# Designing a nanobody against a GIY-YIG domain-containing protein

Target, a GIY-YIG domain-containing protein or one domain of it: MSYFTYILRCSDDSFYTGSTNDIEKRLHEHNNLKSGAHYTKIRRPVELVYHEVFETMSEARKREYVIKQLTRKEKMILIEDCET

Starting nanobody, numbered sequentially along the chain: DVQLVESGGGLVQAGGSLRVSCAASGRTSSAPAVGWFRQAPGKEREFVAAIIQVLSRTYYADSVKGRFTISRDSAKNTVYLQMNSLKPEDTAVYYCAASSIVRIGRLHRESQYQYWGQGTQVTVSS

A model of the two together, with the target as the first chain:
């Protein structure tokens, strides 16, 4: 079973970070369903810009926490694979 | 450790078809991104095609669009590159590459991929 940490770009150009075991389903929830997060529901549509695979959900959630602590500039560097 | 093994290369006449395979093994055998690159003699290695496995999204270099198809067989942990209407300029060593990290819109970059196969030679005769 694969687990993912992901970053979405929202319609207001903000970023949302989450984790899941089914990225396609979760992206659909964010854009279309009540089961999406409040943050993304009021900022639709959202676009998947980054994801990373782990063997456990614990690892994915730890990575999610780390990414949530990043500044916008640091997230842009992560998403673009730029070293500026 | 992840191992990628390409196979299916060979000699084919111009206009012909060939399918190359990339078999993945190890802990990241279900890596979310797999790409194909190629290097012709005396040239830089260039992007050919990529697939984001969990989304079934595919991407192609302009030079191969409409002629090449990337696909996967999740039961065999194998990604295929079907190459049709081959031209002499398609002659190259074809490498598969894999990544546990996917940056959407960056799949054409070699730096996107952490794991690389040894390559398989494709030769298209005129």
């Amino acid at each position: 079973m694969s687990y993912f940490t992901y970053i979405l770009r929202c319609s207001d150009d903000s970023f949302y970070t989450g984790s899941t075991n089914d990225i396609e389903k979760r992206l659909h929830e964010h854009n279309n369903l009540k089961s999406g997060a409040h943050y993304t529901k009021i900022r639709r549509p959202v676009e998947l810009v980054y994801h990373e695979v782990f063997e456990t959900m614990s690892e994915a959630r730890k990575r999610e926490y780390v990414i949530k602590q990043l500044t916008r500039k640091e997230k842009m560097i992560l998403i673009e694979d730029c070293e500026t | 450790d992840v191992q990628l093994v390409e196979s299916g290369g060979g000699l084919v006449q111009a206009g012909g078809s060939l399918r190359v395979s990339c078999a993945a093994s190890g802990r990241t055998s279900s890596a979310p991104a797999v790409g194909w690159f190629r290097q012709a003699p005396g040239k830089e290695r260039e992007f050919v095609a990529a697939i984001i496995q969990v989304l079934s999204r595919t991407y192609y270099a302009d030079s191969v669009k409409g002629r090449f198809t990337i696909s996967r067989d999740s039961a065999k942990n194998t990604v295929y590159l079907q190459m049709n209407s081959l031209k002499p300029e398609d002659t190259a060593v074809y490498y598969c590459a894999a990544s546990s990290i996917v940056r959407i819109g960056r799949l054409h970059r070699e730096s996107q991929y952490q794991y690389w196969g040894q390559g398989t030679q494709v030769t298209v005769s005129s």

All structures and changes in binding described here are computed by a model, and none is measured.

## Candidate 1: I101V

I101, in the nanobody's CDR3 loop, lies against Y50 and E52 on a strand of the target. In summary, I101V is predicted to be a neutral change. Valine keeps both contacts, so the extra carbon of isoleucine seems dispensable. The starting sequence remains the working design.

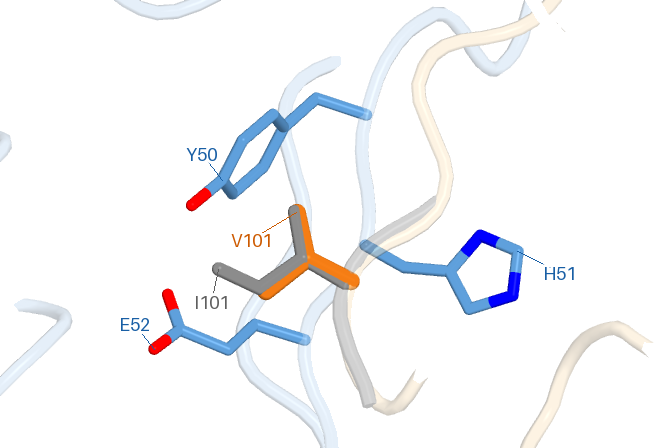
I101V beside target Y50, H51 and E52, with the old side chain gray, the new one orange and the target's residues blue. Dashes in these pictures mark polar contacts in a single prediction; a bond that most other predictions lack is treated as absent in the text.

## Candidate 2: R103Y

R103 in CDR3 touches target Y50, I79 and D81, forms a salt bridge with D81 and hydrogen-bonds to the backbone of L78. Of the working design and the R103Y variant, the working design is by far the better predicted binder. The variant cannot be placed reliably on the target. A rigid, uncharged ring probably cannot reproduce arginine's combination of reach, charge and hydrogen bonding.

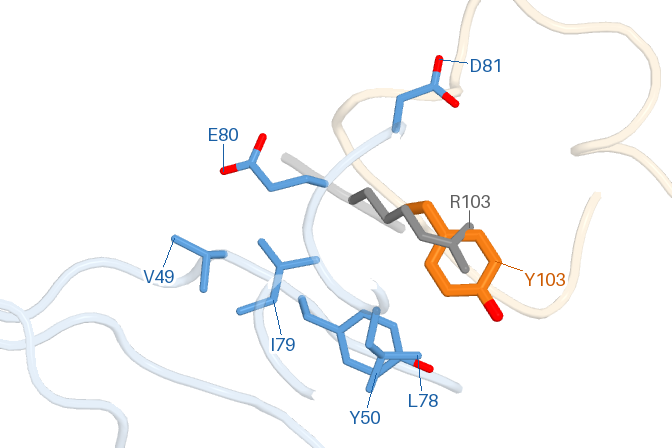
R103Y with target V49, Y50 and L78 through D81.

## Candidate 3: I101D

This replacement puts an acid where nanobody I101 meets target Y50 and E52. Binding is predicted to deteriorate sharply, and no dependable complex emerges. Aspartate removes a nonpolar surface and would bring a negative charge close to E52, both plausible penalties.

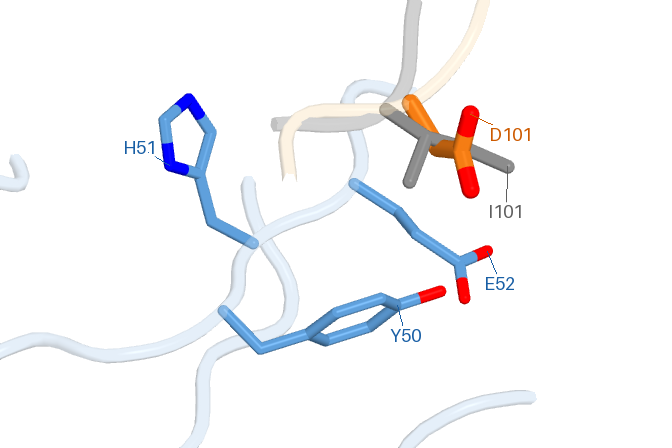
I101D with target Y50, H51 and E52.

## Candidate 4: S30L

S30, in the nanobody's CDR1, only grazes S2 of the target. The predicted result of S30L is an improvement. Leucine rests against target F54 and E55, probably burying surface that the short, polar serine could not cover. This variant becomes the working design.

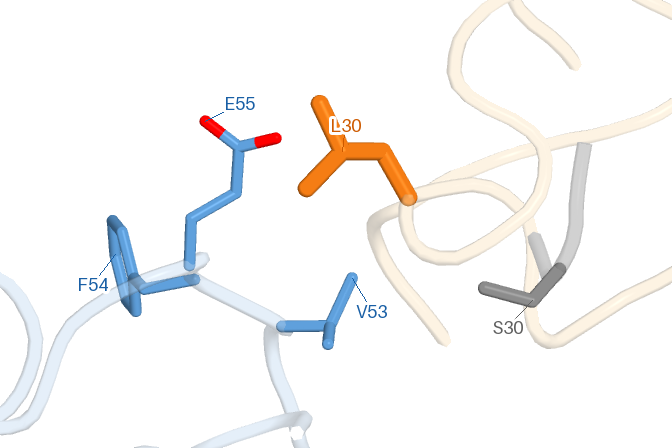
S30L near target V53, F54 and E55, with the old binder laid onto the new pose.

## Candidate 5: V102I

V102 in CDR3 packs against target H51, and their backbones are hydrogen-bonded. Compared with the V102I variant, the working design is expected to bind better. Isoleucine keeps both interactions, and nanobody R27 and S29 even gain polar contacts with target E55 and S2, respectively. The contacts do not explain the loss, though the added carbon may crowd a snug site.

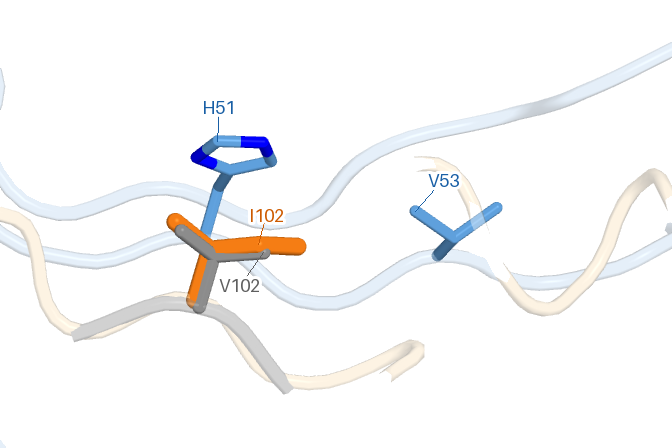
V102I with target H51 and V53.

## Candidate 6: R106L

R106, further along CDR3, forms a salt bridge with E80 in a target loop. With leucine here, modelled binding weakens. The new side chain still touches E80 but cannot pair with its charge, which suggests that nonpolar contact is a poor substitute beside this acidic loop. The working design keeps its arginine.

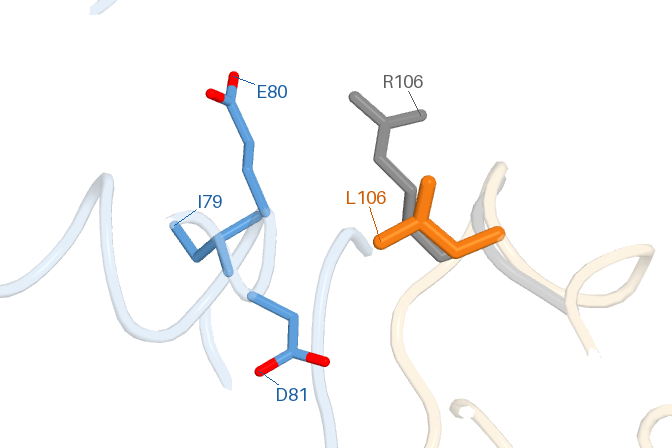
R106L with target I79, E80 and D81.

## Candidate 7: S29N

S29 in CDR1 makes only glancing contact with target S2, V53 and E55. The prediction for S29N is essentially no change. Asparagine brushes the same residues just as lightly, so exchanging one small polar group for another seems to matter little here. Serine is retained.

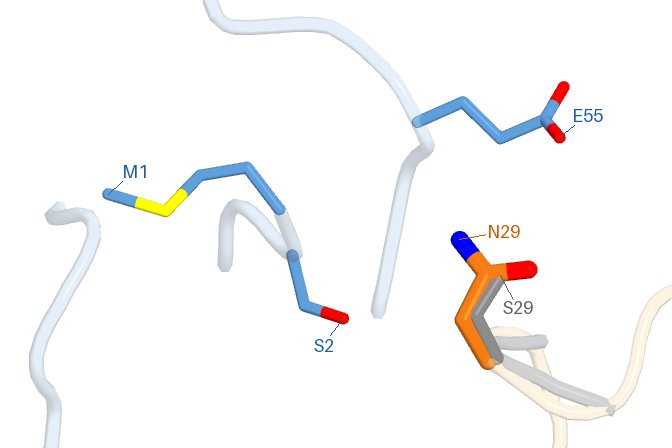
S29N with target M1, S2 and E55.

## Candidate 8: V102D

Aspartate replaces the CDR3 valine that packs against target H51 and pairs with its backbone. Between this variant and the working design, the prediction strongly favors the working design. The variant has no trustworthy bound position. Burying a charge is costly, and aspartate is also less suited than valine to an extended strand, so either effect could contribute.

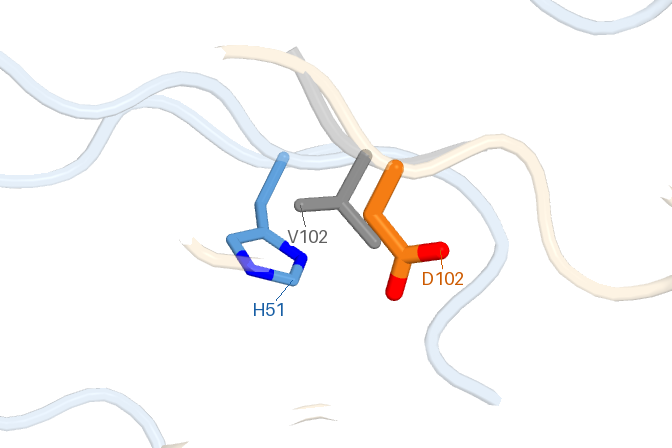
V102D beside target H51.

## Candidate 9: V102Y

The same nanobody valine, lying against target H51, now becomes an aromatic residue. Predicted binding falls steeply, and the model settles on no convincing complex. Tyrosine can stack with histidine, but its ring may be too large to fit while the two backbones stay paired.

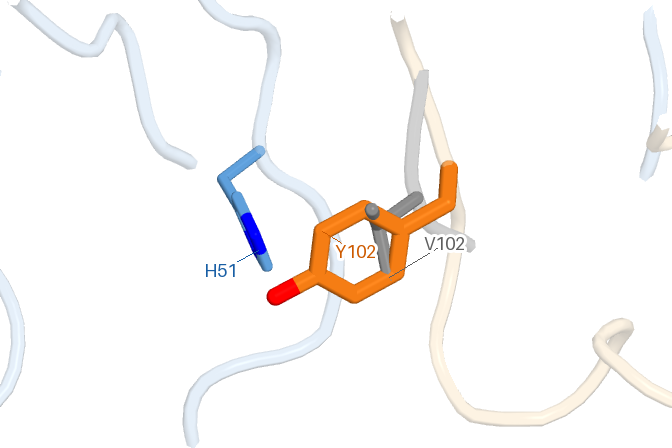
V102Y beside target H51, with the variant laid onto the earlier design's pose.

## Candidate 10: I52T

I52, in the nanobody's CDR2, has only marginal contact with target H51. The computed outcome of I52T is a large setback.

Threonine makes no stable contact with the target, and other residues shift. Nanobody R103 trades packing against target D81 for a salt bridge with E80, while I104 loses target L48 and S111 loses its hydrogen bond to D81. Nanobody V54 gains contact with target I23. Such scattered changes suggest that I52 helps hold the binding loops in position.

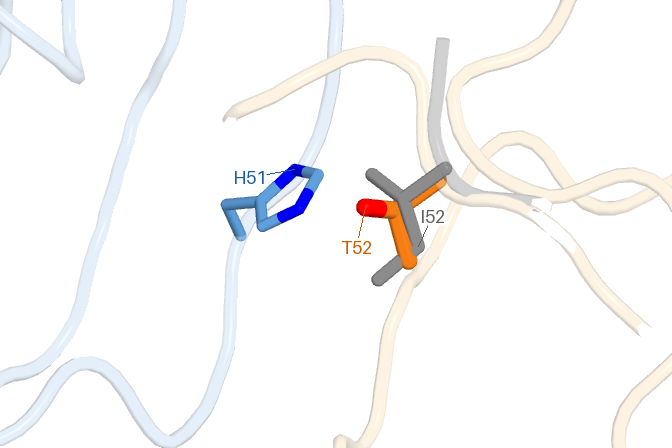
I52T near target H51.

## Candidate 11: V102L

Leucine is a nonpolar alternative to the CDR3 valine that sits against target H51. Of the two designs, the one with valine is predicted to bind much better. The leucine variant yields no reliable docked structure. Being hydrophobic is evidently not enough: leucine is longer and branches farther from the backbone, which may spoil the fit.

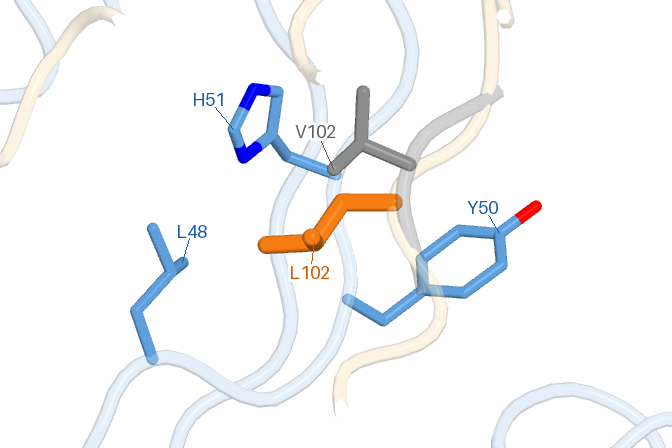
V102L with target L48, Y50 and H51.

## Candidate 12: V102Q

Glutamine offers a flexible, polar side chain where nanobody V102 packs and pairs with target H51. Binding is expected to worsen greatly.

Q102 keeps both interactions and adds a hydrogen bond to H51, and CDR1 and CDR2 pick up some packing. However, nanobody I104 loses its backbone bond to target V49 and its contact with L48, and R103 stops packing against target D81. A longer side chain may disturb the neighboring strand pairing. Taken together, the replacements at 102 point to a site that favors a small, nonpolar residue branched next to the backbone.

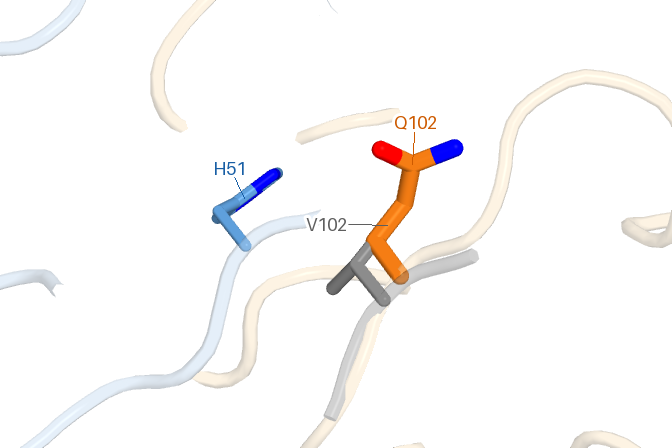
V102Q beside target H51.

## Candidate 13: I101T

Threonine introduces a hydroxyl where I101 of CDR3 lies against target Y50 and E52. In the model, I101T amounts to a major setback. Both contacts persist, so they alone do not account for it. Threonine is nearly the same shape as the tolerated valine, which suggests that polarity is the problem, as it may be for aspartate.

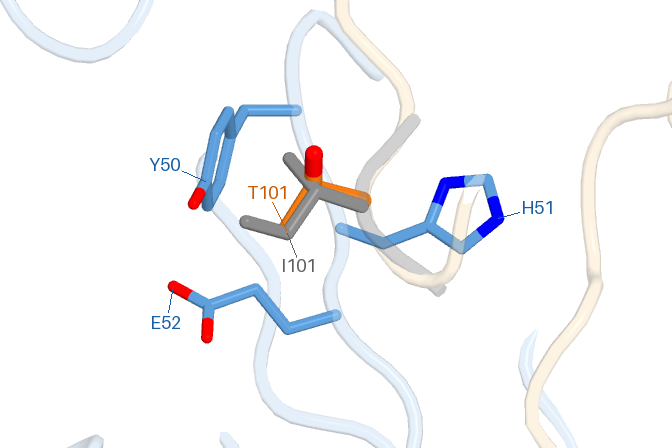
I101T with target Y50, H51 and E52.

## Candidate 14: A31I

A31 in CDR1 has no consistent contact with the target. Of the working design and the A31I variant, the better predicted binder is the variant, which becomes the new working design.

Isoleucine itself only skims target V53. Nearby, nanobody R27 gains a salt bridge with target E55, and S29 gains a backbone hydrogen bond to target S2. In CDR3, R103 shifts its packing from target D81 to E80, R106 loses its salt bridge with E80, and S111 loses its bond to D81. The benefit may be indirect, with a bulkier residue helping to position CDR1.

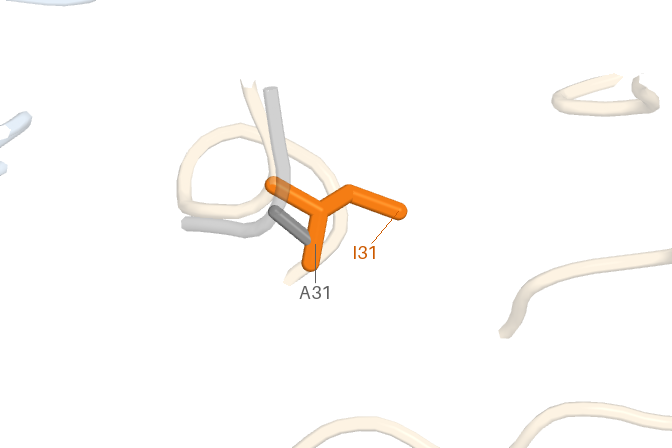
A31I, with no target residue close enough to be drawn.

## Candidate 15: I31W

Tryptophan replaces the CDR1 isoleucine that lightly touches target V53. Predicted binding stays about the same. The ring finds no lasting target contact. Nanobody V54 gains packing against target H51 and R106 recovers its salt bridge, while S29 loses its bond to target S2 and L30 loses target V53 and F54. These changes may cancel out, and position 31 appears to accept bulk without using it for direct contact. Isoleucine stays.

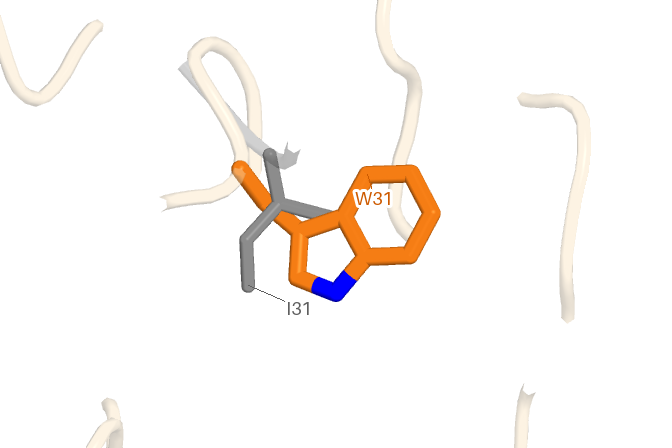
I31W, with no target residue near enough to be shown.

## Candidate 16: P32N

P32 in CDR1 rests against target H51 and V53. The predicted verdict on P32N is a large improvement.

Asparagine keeps the contact with V53 and hydrogen-bonds to both the backbone and the side chain of H51. Nanobody S29 also gains a hydrogen bond to target E55, although L30 loses target V53 and I104 loses target L48. Proline has no hydrogen-bond donor, so the likely gain comes from satisfying polar groups on the target strand that it could only cover. The variant becomes the working design.

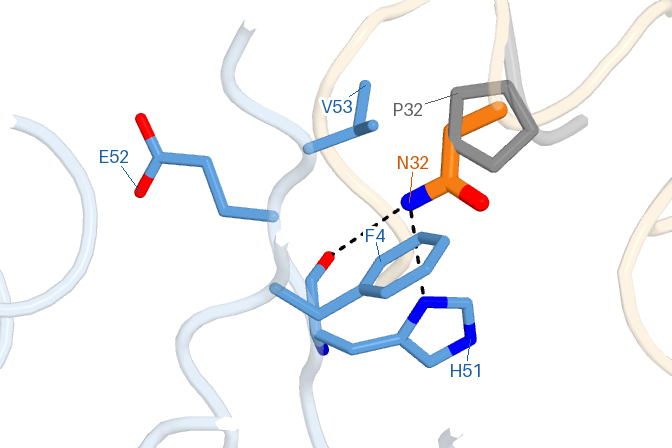
P32N with target F4, H51, E52 and V53.

## Candidate 17: L30F

In the working design, L30 of CDR1 now packs against target E55. Set against the L30F variant, the working design is the better binder in the model. Phenylalanine touches both F54 and E55, so lost contact does not explain the decline. Its rigid ring may simply fit less comfortably than leucine, which is retained.

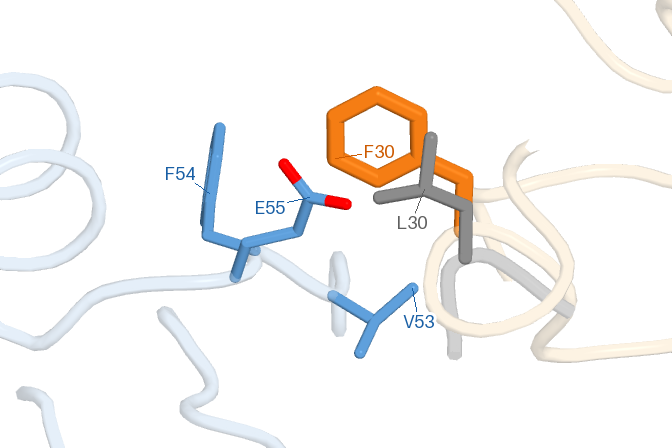
L30F with target V53, F54 and E55.

## The final design

The best design overall carries S30L/A31I/P32N, all in CDR1. It is predicted to bind far better than the starting nanobody, and its interface is modelled with confidence.

Final sequence: DVQLVESGGGLVQAGGSLRVSCAASGRTSLINAVGWFRQAPGKEREFVAAIIQVLSRTYYADSVKGRFTISRDSAKNTVYLQMNSLKPEDTAVYYCAASSIVRIGRLHRESQYQYWGQGTQVTVSS

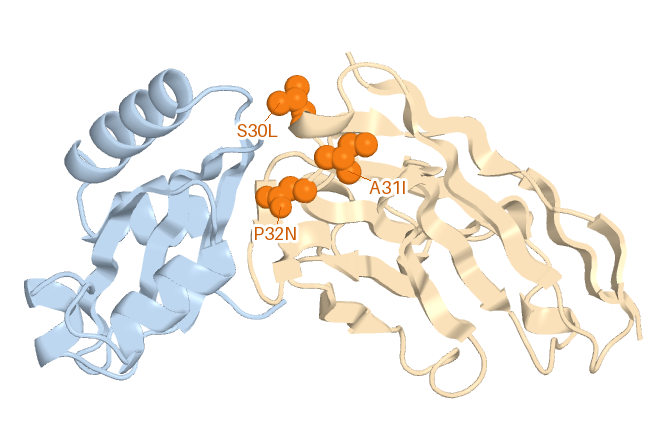
The whole final complex, with the target pale blue, the binder pale orange and the side chains that differ from the start as orange spheres.

## What the predictions favor for this target

The core of the interface is strand pairing: the backbones of nanobody S100, V102 and I104 hydrogen-bond to target V53, H51 and V49, respectively. The predictions favor valine at 102, where even isoleucine costs something and leucine, tyrosine, glutamine and aspartate cost much more. Position 101 needs a nonpolar side chain, isoleucine or valine, against target Y50 and E52. Threonine and aspartate are best avoided there.

Toward the target's C-terminus, the model prefers arginine to tyrosine at nanobody position 103 and to leucine at 106. In the final complex, these arginines hydrogen-bond to the backbones of target L78 and E80, respectively, so their value may extend beyond salt bridges.

In CDR1, the predictions favor asparagine at 32 to hydrogen-bond with target H51, and leucine over serine or phenylalanine at 30, beside target E55. Nanobody R27 and S29 also engage E55. Position 31 does better with isoleucine than alanine, but tryptophan adds nothing further. In CDR2, V54 and L55 cover target F4 and E24, respectively, and I52 is worth keeping despite its slight contact.

Throughout, the model favors side chains that fit and preserve the paired backbones. An extra hydrogen bond or a larger ring does not by itself improve predicted binding.